Minibinder design against a TerB family tellurite resistance protein

The target is a TerB family tellurite resistance protein from Bacteroidaceae, possibly a single domain of it.

Target sequence: MIFTGQELSAILKMAMAIAASDGHISSEETALMAIELMRFGVDEEKTKIISSKAANLDFAEACVTISKMTNEEKKYVTAYLGTIICADGKIEDSEIKTWALVTTICDLPKMSLREAIELMGKL

Starting binder sequence: MTLEEEAEAHVEQMVNPDLKPNTIEDIFEDSEEFQRLLRKALELLPRVTGDEDEARREVARMAMDEFAKRYNQ

Modelled complex:
């Protein structure tokens, strides 16, 4: 499954929103975001470009971009975001709340964290 | 132990009814409030514009603003 650069930037914007929901982004979460983007077919150099675009992307525009994806693409978006909340072995309350918010406003399918980990593991 | 196994253990701790009530109830209670916010956002979407994209943008901004208010109190 291949996302466009704009789609990847929108996905990363949501991951950053979840990771920063309590005011902190751990080094494990940052590393996981980069590694998991490579599962979508992005090489390491392109992750830097996508990260820069995500930092400048409007949150609401990212929601619109994601909402227009196919249902199959949306499953992988939900799963990717779910793996981000598990990145450092601690699950923060604010991350779960932000994950739920993002799933609703982006019209994403819901899944458990177990499902998310399993789906991303198949890539 | 893998990150996946640690994450599953953490989630099990969060939803297990035998865990400390204030931890589990706080998480479920906040999640329910979060879901109400999301349901409000979905209710407002068609009333805001005839433009689905602009409606979603406005609802997303309002939802994030409301989320910040609720968790900063």
């Amino acid at each position: 499954m291949i996302f466009t650069g704009q789609e990847l930037s929108a996905i990363l914007k949501m991951a950053m929103a979840i990771a920063a929901s309590d005011g902190h982004i751990s080094s494990e979460e940052t590393a996981l975001m980069a590694i998991e983007l490579m599962r979508f077919g992005v090489d390491e150099e392109k992750t830097k470009i996508i990260s820069s675009k995500a930092a400048n992307l409007d949150f609401a525009e990212a929601c619109v971009t994601i909402s227009k994806m196919t249902n199959e693409e949306k499953k992988y978006v939900t799963a990717y975001l779910g793996t981000i909340i598990c990145a450092d072995g601690k699950i923060e309350d604010s991350e779960i709340k932000t994950w739920a918010l993002v799933t609703t406003i982006c019209d994403l399918p819901k899944m458990s964290l177990r499902e998310a980990i399993e789906l991303m593991g198949k890539l | 132990m893998t990150l996946e196994e640690e994450a599953e253990a953490h989630v099990e701790q969060m939803v297990n009814p035998d865990l400390k009530p204030n931890t589990i109830e706080d998480i479920f209670e906040d999640s329910e409030e979060f879901q109400r916010l999301l349901r409000k956002a979905l209710e407002l979407l068609p009333r805001v514009t005839g433009d689905e994209d602009e409606a979603r943008r406005e609802v997303a901004r309002m939802a994030m603003d409301e989320f910040a208010k609720r968790y900063n109190q």

Every structure and binding outcome here comes from computation rather than experiment.

1. Binder mutations E6->K, D30->H, R57->A and M64->K: predicted affinity is down. They touch all three helices, but neither the starting binder nor this variant docks reliably, so no contacts explain the drop. The starting binder remains the parent sequence.

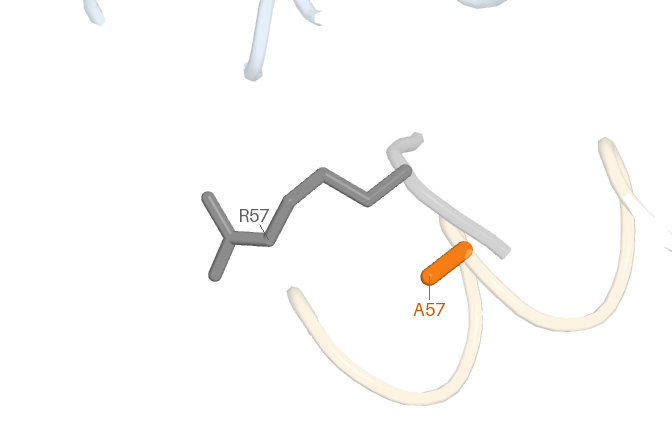
R57->A, with no target residue near enough to draw; close-ups show old side chains in gray, new ones in orange and target residues in blue. Each close-up shows one of several predicted models, with close polar atoms joined by dashes; some don't hold up in repeat predictions, and the text doesn't count them.

2. Once P17->L, S31->Q, L38->A and N72->L are made, the predicted interaction is greatly strengthened. A defined binding mode appears, with the L17 backbone hydrogen-bonding to target K97, and Q31, A38 and L72 resting on target A100, T104 and D22 respectively. Replacing proline may free the loop, and a small alanine may let helix 2 approach closely, though no mutation is tested alone. All four enter the parent sequence.

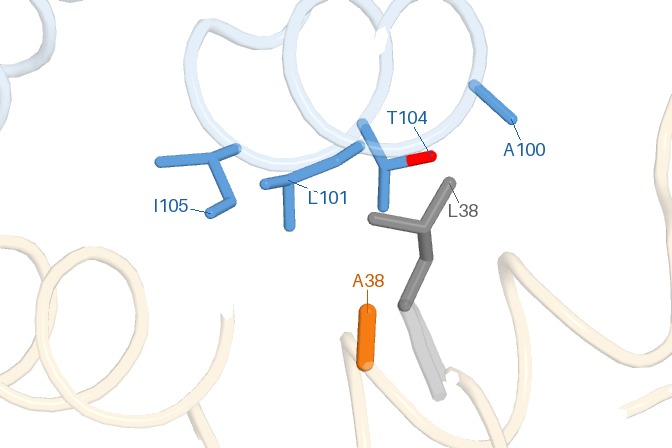
L38->A beside target A100, L101, T104 and I105.

3. One would expect the variant with D30->Q, A38->V, R61->Y and F67->W to bind much more weakly than the parent sequence. It has no reliable placement. In the parent, D30 touches target K110, A38 meets target T104, R61 forms a salt bridge with target D58, and F67 lies on target K97, T98 and L101. Lost charges or crowding by valine and tryptophan could each be responsible.

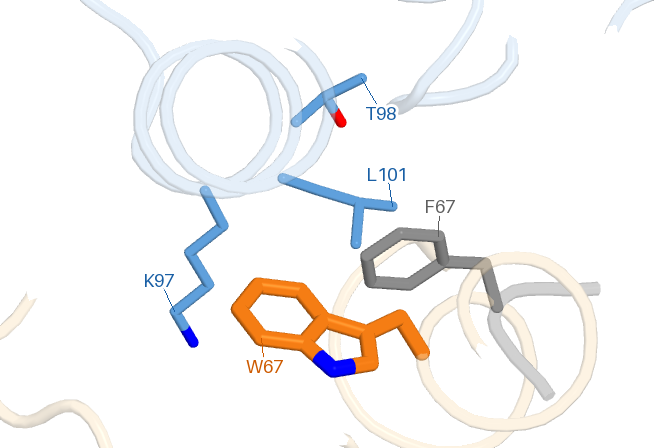
F67->W beside target K97, T98 and L101.

4. Mutations L19->I, P21->L and I27->T: predicted affinity is sharply down. Binder L19 and P21 both cover target I96 in the parent, while I27 sits against target I85, I91 and W99. The variant does not dock convincingly. A polar threonine seems a poor match for that hydrophobic patch, but the loop mutations could also contribute.

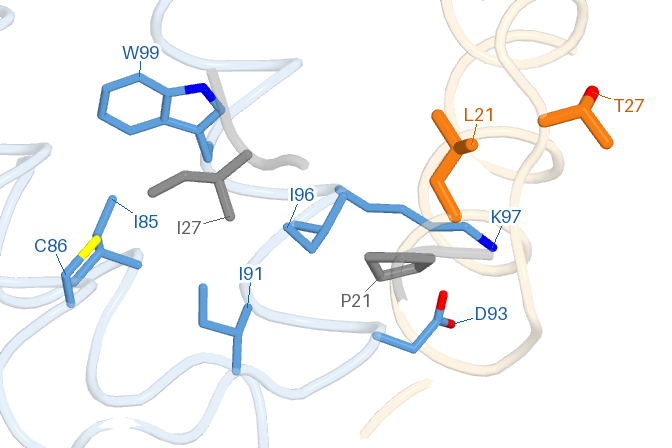
I27->T and P21->L near target I85, I91, I96, K97 and W99.

5. With M14->E, F34->L and A38->G in place, the modelled interaction is badly undermined. The parent's M14 grazes target L101, F34 covers target A100 and L101, and A38 meets target T104; the variant has no settled position. A charge beside target L101 or a helix-loosening glycine might be the cause.

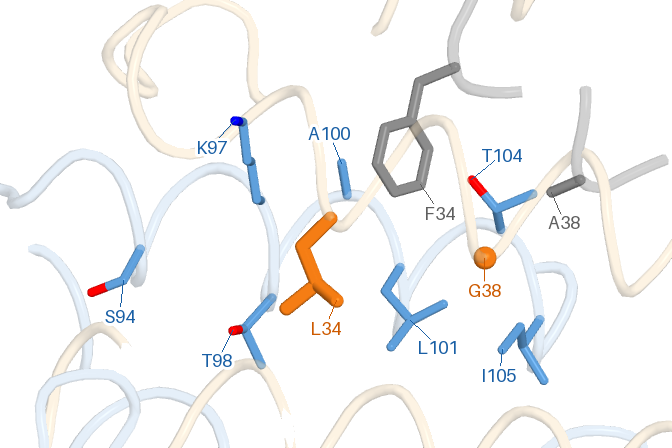
F34->L and A38->G near target A100, L101, T104 and I105.

6. The variant with E25->F, F28->Y and R61->Q is expected to bind more weakly than the parent sequence. The binder shifts, and F25 gains hydrophobic and backbone contacts around target L113 and R114. However, Y28 meets target A100 and K110 instead of the patch around target W99, M111 and L113 that F28 occupied, and Q61 loses the salt bridge to target D58. The losses apparently outweigh the gains.

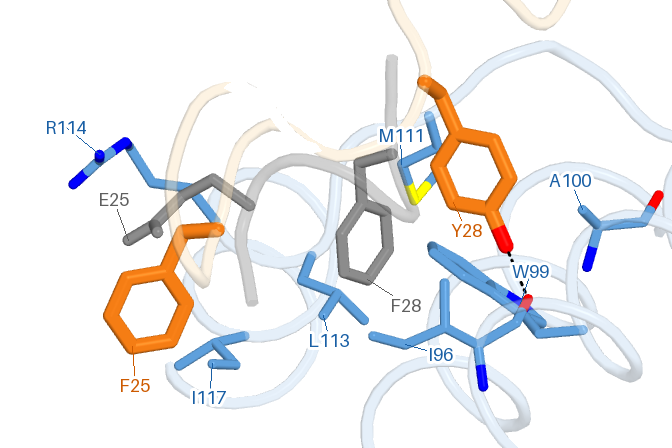
F28->Y and E25->F near target W99, A100, M111, L113 and R114.

7. Mutation P21->L alone: predicted affinity is up. Leucine keeps proline's contact with target I96 and adds a backbone hydrogen bond to target K97. The binder repositions, bringing its D18 against target K97 and L101 while V15 and L17 give up their bonds to target K97. A less constrained loop may fit better here, and the other mutations become the likelier problem in variant 4. L21 joins the parent sequence.

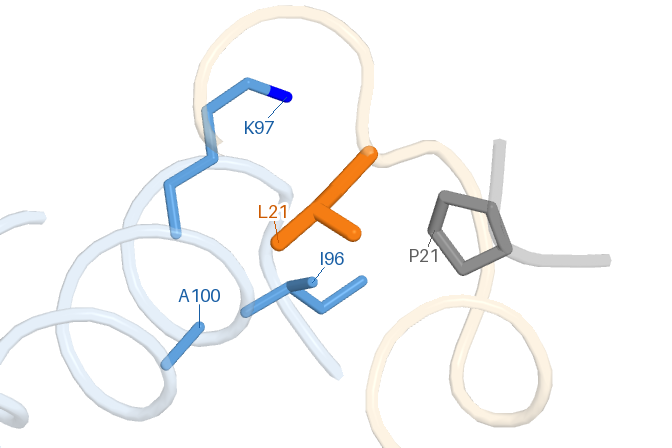
P21->L beside target I96, K97 and A100.

8. Once E32->D, D53->R and R61->Y are made, the predicted interaction is severely weakened. No dependable complex forms. Binder E32 has no lasting target contact in the parent, but D53 pairs with target K68 and R61 with target D58. Removing both salt bridges, and placing arginine opposite a lysine, plausibly costs helix 3 its hold.

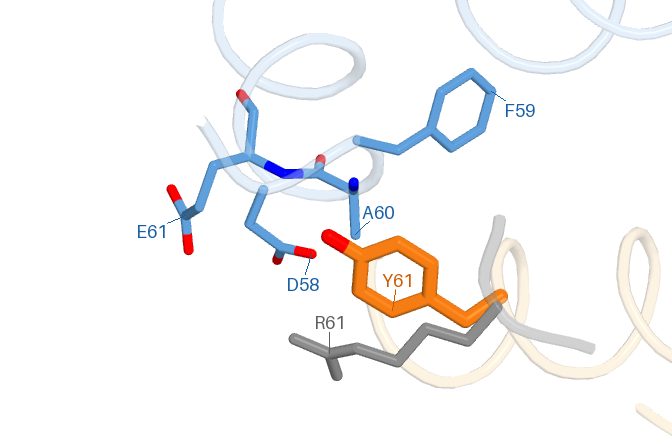
R61->Y beside target D58, F59, A60 and E61.

9. One would expect the E32->I variant to bind far less tightly than the parent sequence. Neither side chain holds a target contact, so the interface offers no direct explanation. The binder nevertheless moves, and its D18 and L21 lose their contacts with target K97. Isoleucine, hydrophobic and branched near the backbone, may suit this helical position less well than glutamate.

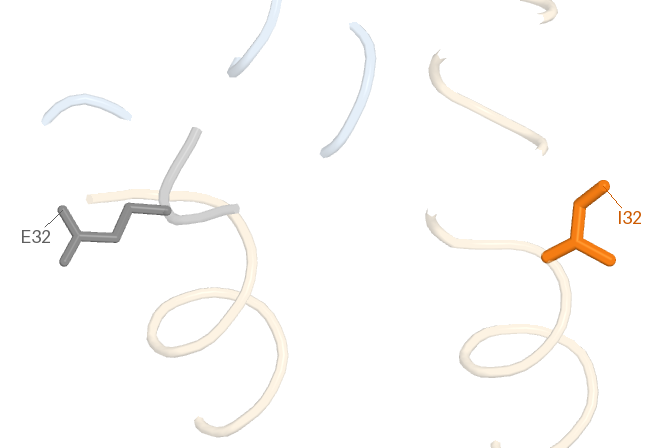
E32->I, with no target residue near enough to draw.

10. Mutation I27->T alone: predicted affinity is far down. The parent's I27 nestles against target I96, W99 and A100, and with threonine the binder no longer docks reliably. A shorter side chain bearing a hydroxyl probably covers this nonpolar surface poorly. This mutation could by itself account for variant 4.

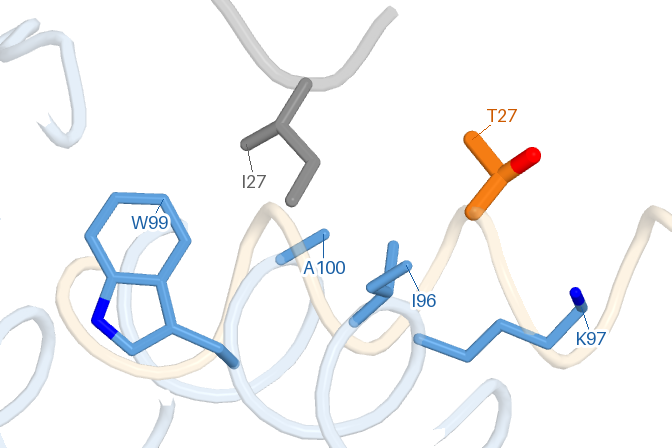
I27->T beside target I96, K97, W99 and A100.

11. After I24->V, R57->Q and A63->D, the computed interaction is greatly undermined. The binding mode dissolves. In the parent, I24 reaches target I91 and L113, R57 forms a salt bridge with target E61, and A63 brushes target I105. The variant trims a hydrophobic contact, removes an ion pair and puts a charge near a nonpolar residue, any of which might matter.

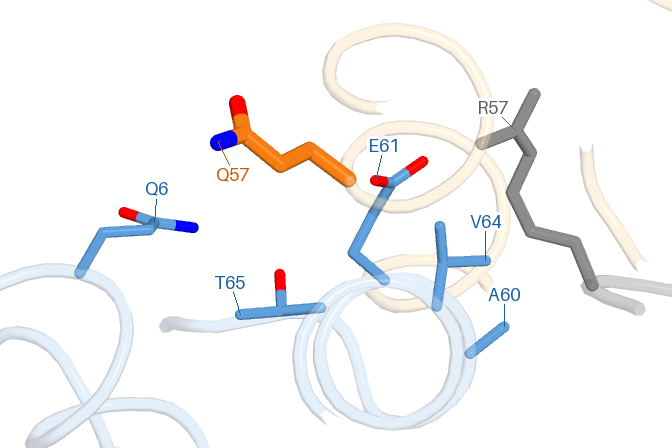
R57->Q near target A60, E61, V64 and T65.

12. The variant with E8->L, T23->S and E33->R should, by prediction, bind more tightly than the parent sequence. Binder positions 8 and 33 have no persistent target contact before or after, and S23 skims target I96 just as threonine does. Binder I24 gains a contact with target W99, but the contacts do little to explain the improvement. All three mutations pass into the parent sequence.

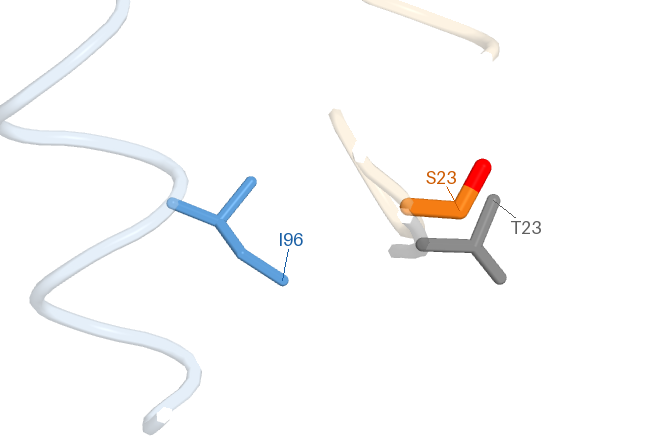
T23->S beside target I96.

13. Mutations I27->V, D53->N and R56->S: predicted affinity is steeply down. The variant finds no trustworthy placement. Valine offers less surface to target I96, W99 and A100, and asparagine lacks the charge that pairs with target K68. Serine is probably too short to replace R56, which hydrogen-bonds to target S67 and the backbone of target I105.

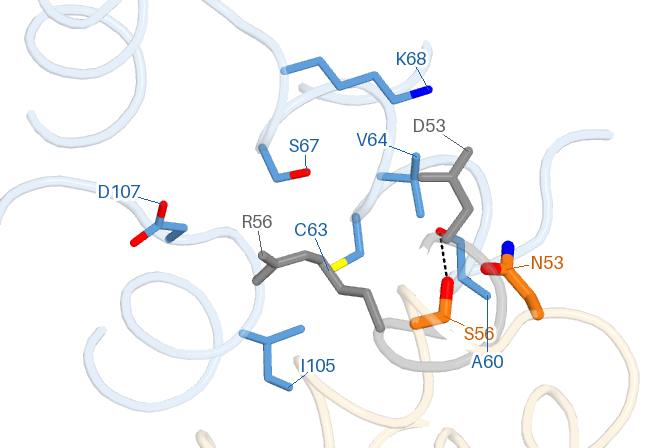
R56->S and D53->N near target V64, S67, K68, I105 and D107.

14. Once L19->I, I24->V and L72->A are made, the modelled interaction is much weaker. The binder slides, and I19 meets target I96, while V24 touches target I91 and L113 but misses the target I96 and W99 contacts that I24 makes. A72 loses leucine's faint contact with target S21. The binder's backbone bonding to target K97 returns from L21 to V15 and L17. Thinner hydrophobic coverage is one possible cause.

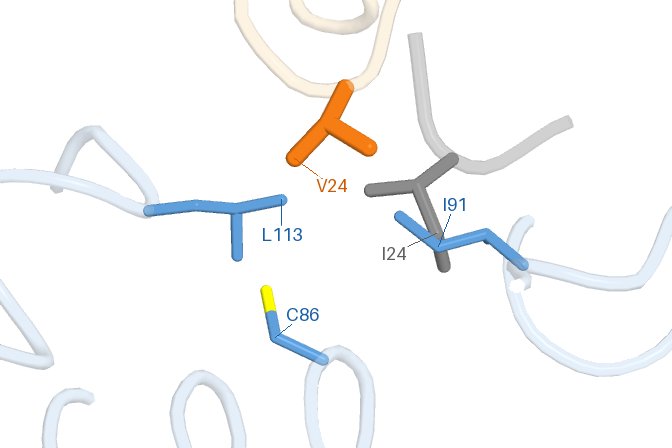
I24->V near target C86, I91 and L113.

15. One would expect the variant with I24->A, R56->N and A63->I to bind far more weakly than the parent sequence. Its docking is uncertain. Alanine can hardly span target I96, W99 and L113 as I24 does, and asparagine lacks arginine's reach toward target S67 and I105. Isoleucine may also crowd target L101 and I105, which A63 only brushes.

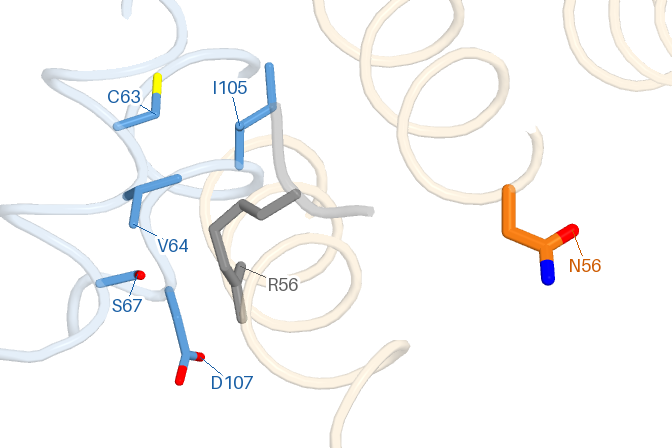
R56->N near target V64, S67, I105 and D107.

16. Mutation E32->I, now on the updated parent sequence: predicted affinity is heavily down. This time no reliable complex is modelled at all. Binder E32 still lacks a stable target contact in the parent, so the effect again appears indirect.

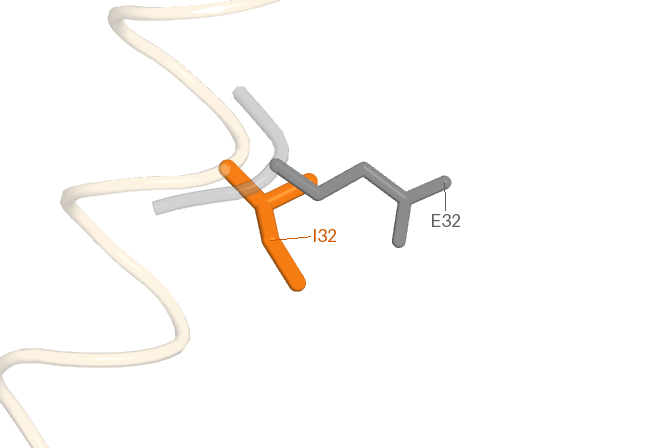
E32->I, with no target residue close enough to show.

17. With I27->L, F28->T, D53->Q and L72->A made, the predicted interaction is deeply undermined. The binder has no clear docking position. Threonine removes the F28 ring from target K110, M111 and S112, and glutamine cannot keep the salt bridge to target K68. The side chain facing target W99 also changes shape and the one near target S21 shrinks, so the cause cannot be singled out.

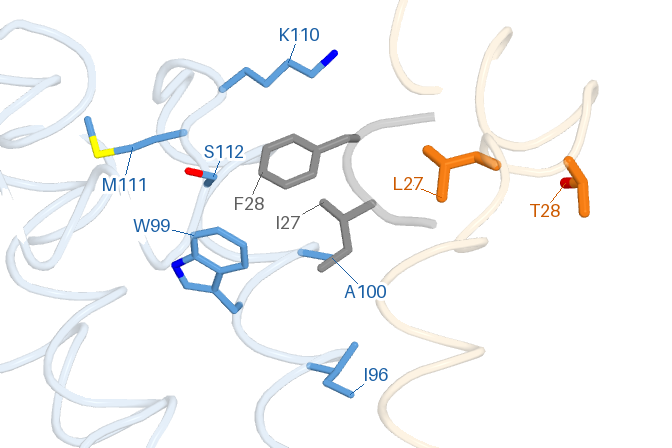
I27->L and F28->T near target I96, W99, A100, K110, M111 and S112.

18. The variant with K20->N, I24->L and F34->A is expected to bind more tightly than the parent sequence. The binder resettles, with L24 on target R114 instead of target I96, W99 and L113. A34 only grazes target A100, whereas F34 lay on target T104, and position 20 stays uninvolved. Binder L19 picks up target D93, and V15 and L17 bond to target K97 again, although those bonds also appear in variant 14. Less bulk at 34 may allow a better overall seating. All three mutations join the parent sequence.

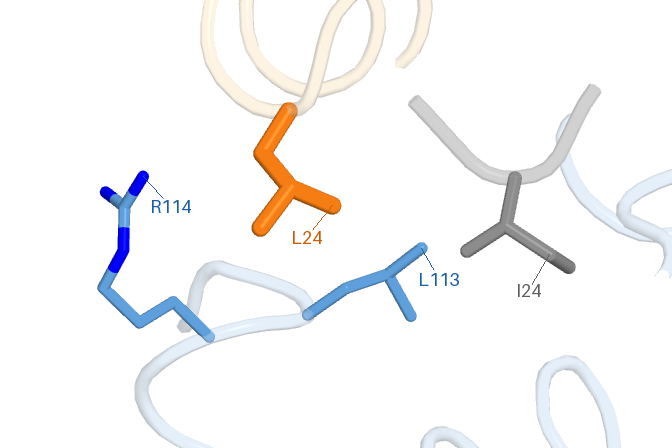
I24->L beside target L113 and R114.

19. Mutations M14->Y, L21->H and I27->L: predicted affinity is far down. Y14 adds a hydrogen bond to the target K97 backbone, H21 bonds to target D93 and the target I91 backbone, and L27 keeps isoleucine's contacts with target I91, I96 and L113. Meanwhile binder L24 leaves target R114, and F28 leaves target K110 and S112. The new polar bonds seem not to compensate for a looser helix 2.

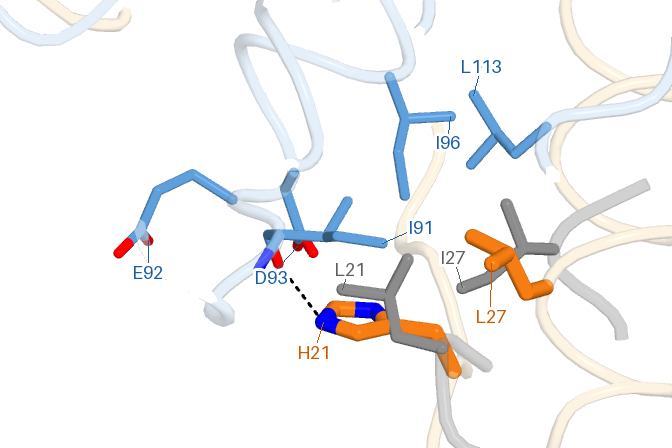
I27->L and L21->H near target I91, D93, I96 and L113.

Variant 18 is the best design overall, with a confidently modelled interface and far stronger predicted binding than the start. It carries E8->L, P17->L, K20->N, P21->L, T23->S, I24->L, S31->Q, E33->R, F34->A, L38->A and N72->L.

Final binder sequence: MTLEEEALAHVEQMVNLDLNLNSLEDIFEDQERAQRLARKALELLPRVTGDEDEARREVARMAMDEFAKRYLQ

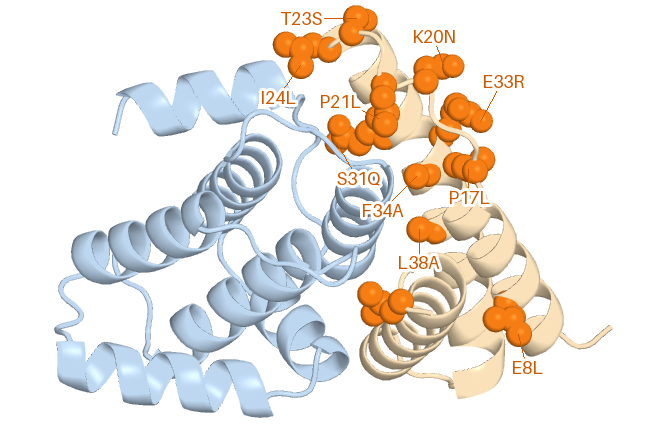
The final complex, with the target pale blue, the binder pale orange and side chains that differ from the start as orange spheres.

The predictions favor a hydrophobic anchor on binder helix 2, with isoleucine at 27 against target I91, I96 and L113, and phenylalanine at 28 against target K110 to S112. Further along, the best design uses glutamines at 31 and 35 for hydrogen bonds, and small alanines at 34 and 38 near target A100 and T104. In the preceding loop, leucine is favored over proline at 21, and the backbone of binder V15 and L17 bonds to target K97.

On helix 3, the predictions favor complementary charges: binder D53 opposite target K68, and R56, R57 and R61 opposite target D107, E61 and D58. Binder F67 covers target K97 and T98. These preferences are less certain, because the positions change only alongside other mutations.

The clearest things to avoid are threonine at binder position 27 and isoleucine at 32, where the final design's glutamate forms a salt bridge with target K110. Shrinking position 24 and removing helix 3 salt bridges also accompany weaker predicted binding, and extra hydrogen bonds are no assured gain when helix 2 loses its packing.